Engineer: A methionine on a helix, flanked by acidic side chains and next to a strand, marks this site on a bacterial thioredoxin-like fold domain-containing protein.

The target is: MAEKDITRITVGRQSISLVGLRSLLEEMAESHAGRDEKEIIEYMMNHLGRQNYIPASAREEYGRAFIREFRKFTGQPYTEAPREGLDIKVLGAGCNQCDKLTQLVMEVLSENRLPGSVEHVTDYKEIAGYGLMGVPALVIDGKAYSVGTVPPKSQIEKFIARAVAEAAARTE

The starting minibinder, 63 residues long, is: MSEEEIRRRFRRLLRRYARLEPRIRAAGGVRAVLNYDPERPDELRVSFHFGPDGPREVFELRV

Predicted complex (target, then binder):
């Protein structure tokens, strides 16, 4: 019955969760096919603004993200998002261990001046989609680095360094 | 700004967020994404959204 319509997209250099994006794109794929870019952006801005906060200072970056997502959804050429930092997820039911892991990861990002985002994923359906055998779990750019434990900060630092090196290898 | 001062400010932002989060969740917030941007090291950008059909707010926490 209730269907979650929550989609993460890149806005500027950040990952942002939007409510209602998938449903809107499904609707617009028919009604706005071939429409002007400005028209598509304004329609998306208006409708998503009802369920999401879009800061005035970020409106231009949201617009670029919206047209990218529309083109991606409709199979059109689109400009890739700027390279955002590390995409880090902490999986597990809300607990002190997951909070500690999140804090440690954010400290490592700050101390090493590495751009990134951390999301604490608590929804069992989303967690199951990762196919991992335990929680808490630390996932960086889609790869599991720790499962079933909160690693020490020094080990988290090593995991993050490996993820950065792998990301650099992928860009060339 | 010294590296130590930057770290101290960022930890302060994390503590401010920790105080804010329960109030947002009590108001119906269900998902948070914390962002670090080294070009703005004294900021913590946090995204929330409010239930499956609720609005999302973005918070920019500064020193």
């Amino acid at each position: 019955m209730a269907e979650k319509d929550i989609t993460r997209i890149t806005v500027g250099r950040q990952s942002i969760s939007l409510v209602g994006l998938r449903s809107l794109l499904e609707e617009m794929a028919e009604s706005h096919a071939g429409r002007d870019e400005k028209e598509i952006i304004e329609y998306m801005m208006n409708h998503l603004g009802r369920q999401n906060y879009i800061p005035a200072s970020a409106r231009e970056e949201y617009g670029r993200a919206f047209i990218r997502e529309f083109r991606k959804f409709t199979g059109q050429p689109y400009t890739e998002a700027p390279r955002e930092g590390l995409d880090i997820k902490v999986l597990g039911a809300g607990c002190n261990q997951c909070d500690k892991l999140t804090q440690l990861v954010m400290e490592v990002l700050s101390e090493n001046r590495l751009p990134g985002s951390v999301e604490h994923v608590t929804d069992y359906k989303e967690i199951a989609g990762y196919g991992l055998m335990g929680v808490p779990a630390l996932v960086i750019d889609g790869k599991a680095y720790s499962v079933g434990t909160v690693p020490p900060k020094s080990q988290i630092e090593k995991f993050i360094a490996r993820a950065v090196a792998e990301a650099a290898a992928r860009t060339e | 700004m010294s590296e130590e001062e930057i770290r101290r400010r960022f930890r302060r932002l994390l503590r401010r967020y920790a105080r804010l989060e329960p109030r947002i969740r009590a108001a119906g917030g269900v998902r948070a994404v914390l962002n670090y941007d080294p070009e703005r090291p004294d900021e913590l950008r946090v995204s929330f959204h409010f239930g499956p059909d609720g609005p999302r707010e973005v918070f920019e926490l500064r020193v």

How do they meet?

Analyst: The binder's first helix lies against the target helix carrying that methionine, Met106, and its first strand pairs with the target's backbone at Gly116 and Val118. Every structure and change in binding here is computed, with none measured.

Engineer: The first replacement is arginine 7 to leucine, in the binder's first helix. Arg7 rests against the target's Glu111.

Analyst: The calculation strongly disfavors it, and no reliable pose emerges. Losing a positive charge beside a glutamate may matter in this starting arrangement.

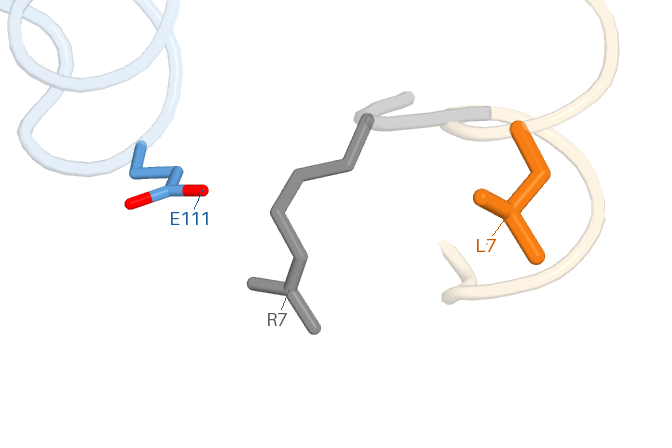
Arginine 7 to leucine near Glu111, with the old side chain gray, the new one orange and the target blue. Dashes in these pictures mark polar contacts in a single prediction; the discussion ignores those that don't recur across predictions.

Engineer: What about proline 55 to asparagine, in a binder loop touching the target's Gln51?

Analyst: Predicted binding hardly moves, so the start remains the running best. Asn55 only grazes Gln51, suggesting that contact contributes little.

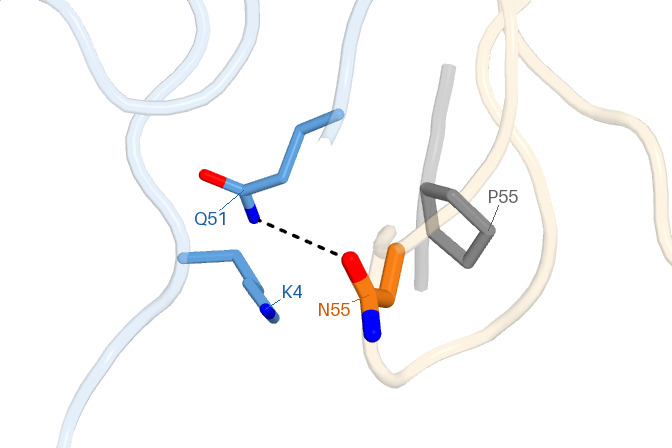
Proline 55 to asparagine, with the target's Lys4 and Gln51.

Engineer: And leucine 34 to valine? This first-strand residue packs against the target's Met106 and shares a backbone hydrogen bond with Val118.

Analyst: That is predicted to diminish binding sharply, leaving no dependable pose. Valine suits strands, but it is shorter and may not reach Met106.

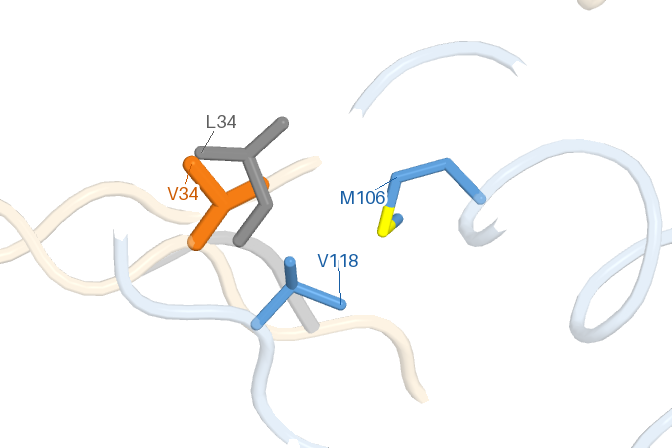
Leucine 34 to valine, with the target's Met106 and Val118.

Engineer: Take histidine 49 to glutamine with aspartate 53 to tryptophan. His49, on the second strand, meets the target's Val19, while the loop residue Asp53 brushes its Gln51.

Analyst: The pair is heavily disfavored by the calculation. With no trustworthy pose, neither replacement can be singled out.

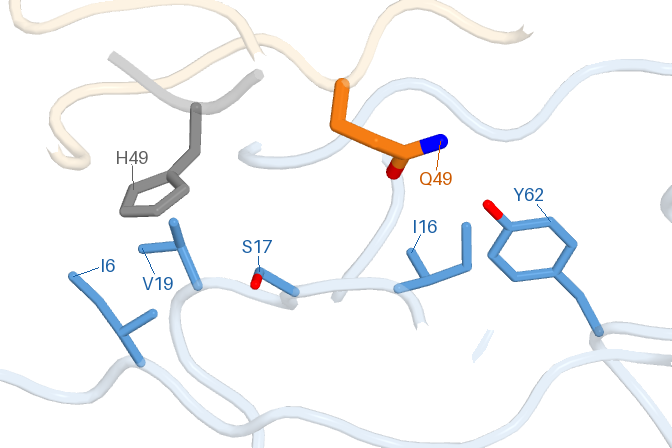
Histidine 49 to glutamine, with the target's Ser17, Val19 and Tyr62.

Engineer: How about alanine 18 to phenylalanine in the first helix, with valine 30 to arginine in a loop? Neither old residue touches the target consistently.

Analyst: Together they are predicted to boost binding, and this becomes the running best. Phe18 lies against the target's Asp99, Thr102 and Gln103, while Arg30 finds no steady partner. The ring's added surface is a plausible cause, though it isn't tested alone.

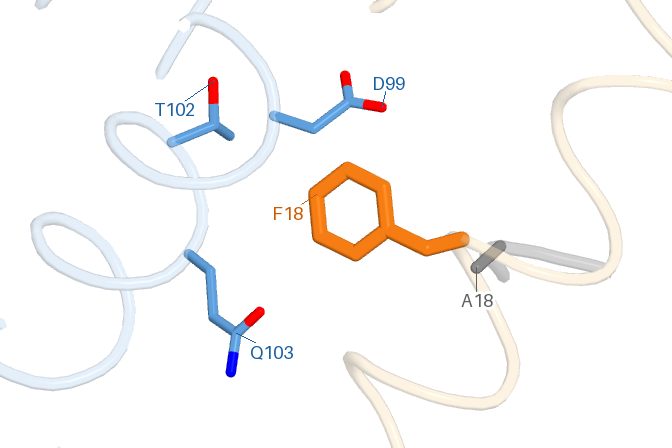
Alanine 18 to phenylalanine, with the target's Asp99, Thr102 and Gln103.

Engineer: On the third strand come arginine 56 to leucine and valine 58 to alanine. Arg56 hydrogen-bonds to the target's backbone at Ser17, Gln51 and Tyr53, and Val58 touches the target's Pro55.

Analyst: The calculation is indifferent, so neither is kept. Leu56 still touches the target's Ser17, and Ala58 meets its Tyr53. The hydrogen bonds vanish at no apparent cost, suggesting this flank is secondary.

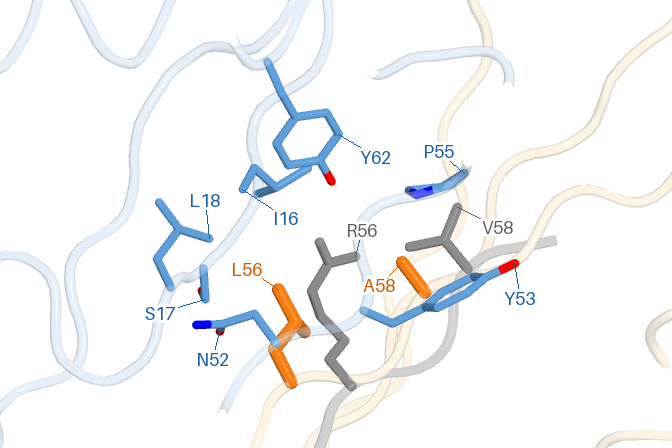
Arginine 56 to leucine and valine 58 to alanine, with the target's Ser17, Tyr53 and Pro55.

Engineer: What of phenylalanine 10 to isoleucine? The ring sits in the first helix against the target's Met106 and Ser110.

Analyst: This variant is favored by the calculation and becomes the running best. Ile10 keeps both contacts and adds the target's Glu107 as the binder shifts. A smaller hydrophobic group may let the helices fit together better.

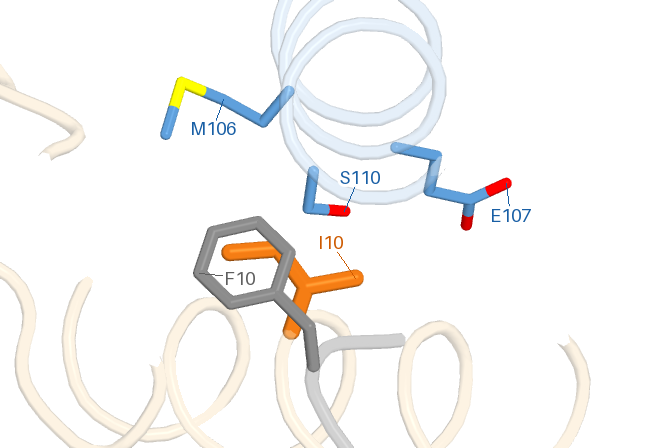
Phenylalanine 10 to isoleucine, with the target's Met106, Glu107 and Ser110.

Engineer: Consider glutamate 21 to histidine with tyrosine 36 to leucine. Glu21, in the first helix, is near the target's like-charged Asp99. Tyr36, on the first strand, covers the target's Leu109, Ser110 and Leu114 and bonds to Gly116 through the backbone.

Analyst: Predicted binding falls steeply. His21 only skims the target's His120 and Thr122. Leu36 keeps the backbone bond but trades Leu114 for Met106. Leucine may fill the tyrosine's space poorly, though the two replacements can't be separated.

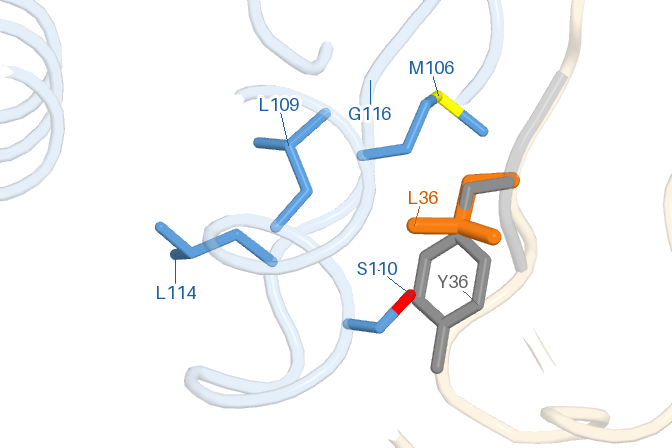
Tyrosine 36 to leucine, with the target's Met106, Leu109, Ser110 and Leu114.

Engineer: And arginine 7 to glutamate with glutamate 21 to serine? Arg7 now forms a salt bridge with the target's Glu111, near its Lys153, and Glu21 still neighbors its Asp99.

Analyst: These are predicted to diminish binding greatly. The pose shifts, and Ser21 has no lasting contact. Glu7 pairs with Lys153 but sits beside the target's Glu107 and Glu111, where repulsion probably outweighs that gain.

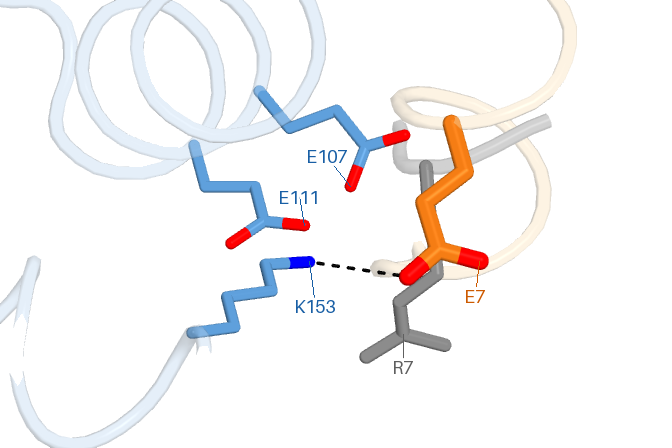
Arginine 7 to glutamate, with the target's Glu107, Glu111 and Lys153.

Engineer: Suppose arginine 7 to glutamate comes with leucine 34 to phenylalanine, altering the bridge to the target's Glu111 and the packing on its Met106.

Analyst: The calculation strongly disfavors that too, and yields no credible pose. A ring could crowd Met106, but the acidic Glu7 might be explanation enough.

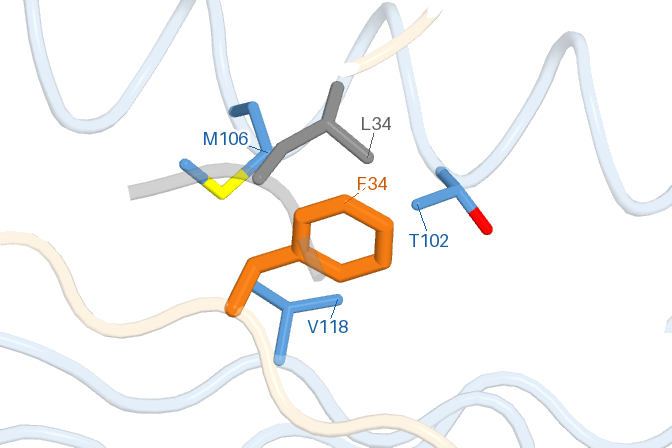
Leucine 34 to phenylalanine, with the target's Thr102, Met106 and Val118.

Engineer: What about glutamate 3 to alanine? Early in the first helix, Glu3 touches the target's like-charged Glu111.

Analyst: Predicted binding is essentially unchanged, and the running best stands. Ala3 loses the contact, so reduced repulsion and lost packing may cancel.

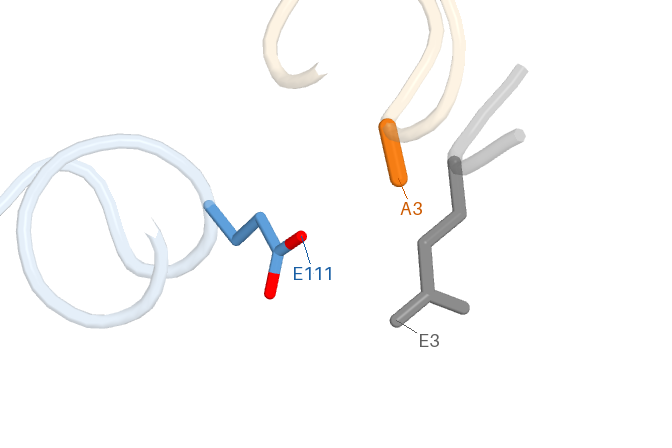
Glutamate 3 to alanine, with the target's Glu111.

Engineer: Then arginine 11 to phenylalanine. This helix residue packs and forms a salt bridge with the target's Glu107, close to its Lys153.

Analyst: It is predicted to diminish binding. Phe11 scarcely reaches the target's Gln103, the pose shifts, and the binder's Arg7 loses its bridge to the target's Glu111. A neutral ring seems a poor substitute for the charge pair.

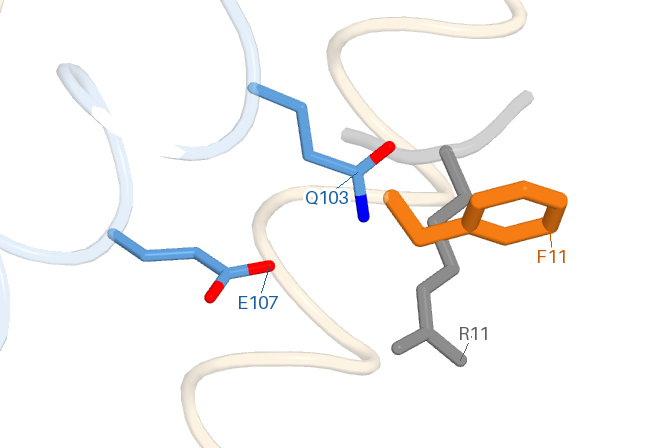
Arginine 11 to phenylalanine, with the target's Gln103 and Glu107.

Engineer: How do leucine 14 to arginine and alanine 32 to valine fare? Leu14, in the helix, packs against the target's Gln103 and Met106. Ala32, in a loop, shares a backbone hydrogen bond with its His120.

Analyst: They are disfavored by a wide margin in the calculation. The binder moves, Arg14 lies against the target's Met106 and Glu107, and Val32 loses the backbone bond. Either a charge on the hydrophobic patch or disrupted strand pairing could be responsible.

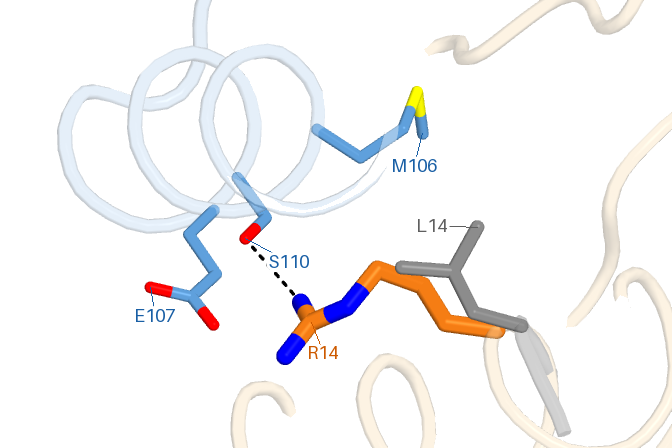
Leucine 14 to arginine, with the target's Met106, Glu107 and Ser110.

Engineer: And glutamate 3 to histidine with arginine 11 to tyrosine? The old residues touch the target's Glu111 and Glu107, respectively.

Analyst: The calculation disfavors this variant. His3 still touches Glu111, but Tyr11 only brushes the target's Gln103. As with phenylalanine, the bridge to Glu107 disappears, a likely shared cause.

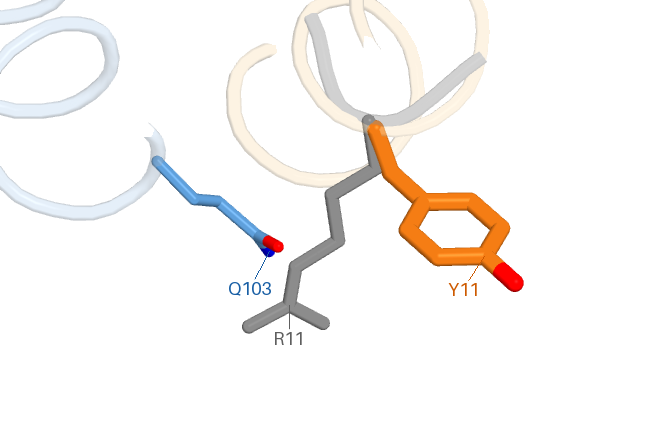
Arginine 11 to tyrosine, with the target's Gln103.

Engineer: Now arginine 7 to leucine with asparagine 35 to aspartate. Arg7 bridges to the target's Glu111, and Asn35, on the first strand, grazes its Arg83, Gly116 and Ser117.

Analyst: The combination is predicted to boost binding and becomes the running best. Leu7 packs along the target's Glu107 and Glu111, while Asp35 hydrogen-bonds to Ser117, with Arg83 offering a nearby positive charge. Leu7 was strongly disfavored in the starting design, so its effect apparently depends on context, perhaps Asp35 or the shift that came with Ile10.

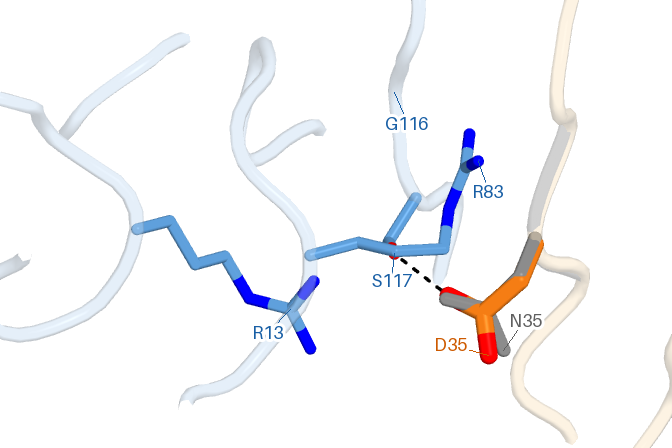
Asparagine 35 to aspartate, with the target's Arg83, Gly116 and Ser117.

Engineer: What about isoleucine 10 to phenylalanine with tyrosine 36 to aspartate? Both old residues touch the target's Met106 and Ser110; Ile10 also meets its Glu107, and Tyr36 its Leu109 and Gly116.

Analyst: Predicted binding drops sharply, with no reliable pose. This undoes a favored replacement and puts a short, charged group by a hydrophobic surface, so both may contribute.

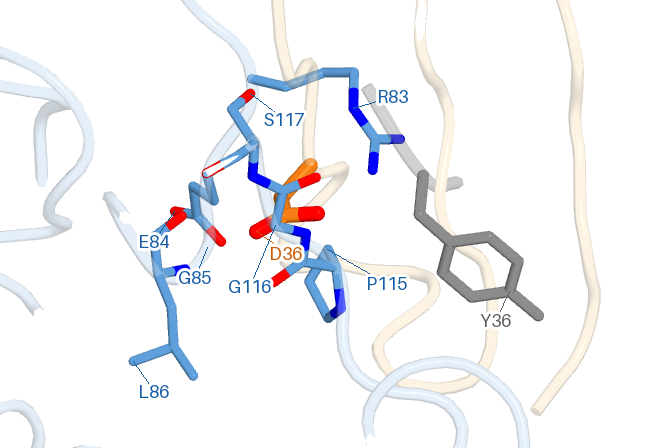
Tyrosine 36 to aspartate, with the target's Arg83, Pro115 and Gly116.

Engineer: And phenylalanine 18 to asparagine with tyrosine 36 to leucine? Phe18 rests on the target's Asp99, and Tyr36 spans its Met106, Leu109 and Ser110.

Analyst: The calculation heavily disfavors them and finds no convincing pose. Two rings' worth of packing is probably lost. Every variant lacking Tyr36 fares badly, though each carries a second replacement.

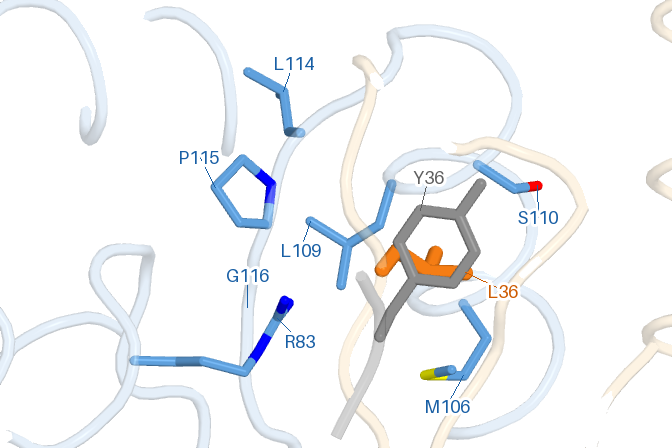
Tyrosine 36 to leucine, with the target's Met106, Leu109 and Ser110.

Engineer: In the first helix, take isoleucine 6 to methionine and glutamate 21 to lysine. Ile6 touches the target's Ser110, while Glu21 now has no steady partner.

Analyst: This pair is favored by the calculation and becomes the running best. Met6 packs against the target's Ser110 and Arg113, with a backbone hydrogen bond to Ser110. Lys21 forms a salt bridge with the target's Asp99 and hydrogen-bonds to its His120. Longer reach and complementary charge may both help.

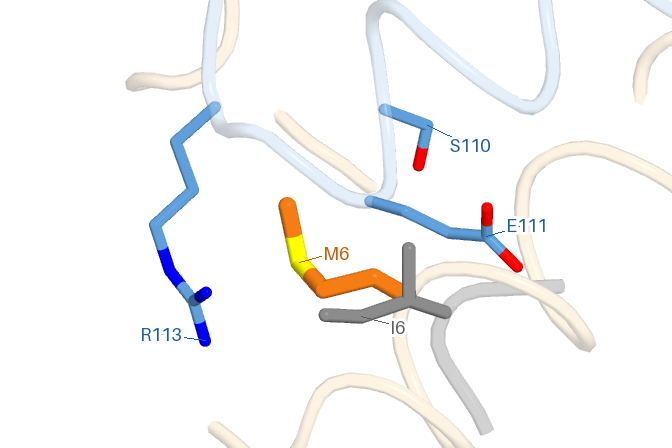
Isoleucine 6 to methionine, with the target's Ser110, Glu111 and Arg113.

Engineer: What of arginine 9 to leucine in the helix, with glutamate 39 to alanine in a loop? Neither old residue holds a contact with the target.

Analyst: Predicted binding stays level, and neither is kept. The new side chains don't engage the target either, which probably explains it.

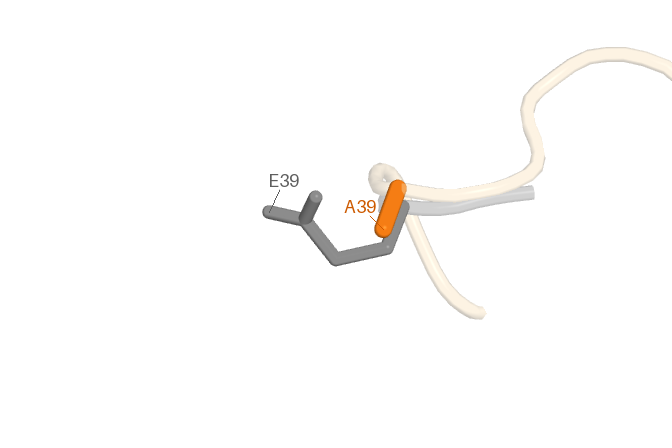
Glutamate 39 to alanine, with no target residue close enough to draw.

Engineer: Which design comes out best overall?

Analyst: The one carrying Met6, Leu7, Ile10, Phe18, Lys21, Arg30 and Asp35. It is predicted to bind far better than the start, with a confidently modelled interface.

Its sequence is: MSEEEMLRRIRRLLRRYFRLKPRIRAAGGRRAVLDYDPERPDELRVSFHFGPDGPREVFELRV

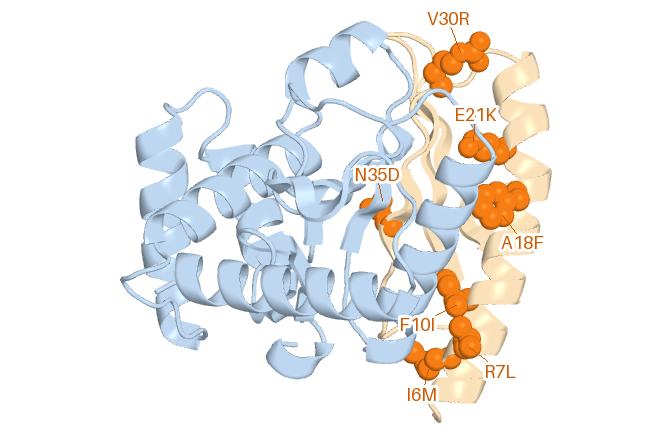
The whole final complex, with the target pale blue, the binder pale orange and side chains that differ from the start as orange spheres.

Engineer: So what does this target want from a binder?

Analyst: The predictions favor hydrophobic cover for the target's Met106, from the binder's Ile10, Leu14, Leu34 and Tyr36. Size matters: isoleucine does better than phenylalanine at 10, and leucine better than valine at 34. The binder's Met6, Leu7 and Phe18 extend the packing along the target helix, while its Ala32, Leu34 and Tyr36 pair with the target's backbone at His120, Val118 and Gly116.

Around that core, the predictions favor complementary charges. From binder to target, Arg11 meets Glu107, Lys21 meets Asp99, Arg31 meets Glu119 and Glu126, and Asp35 meets Arg83. They argue against rings at 11 and a shorter side chain at 34 and, less certainly because those replacements come in pairs, against glutamate at 7, arginine at 14 or giving up the tyrosine at 36.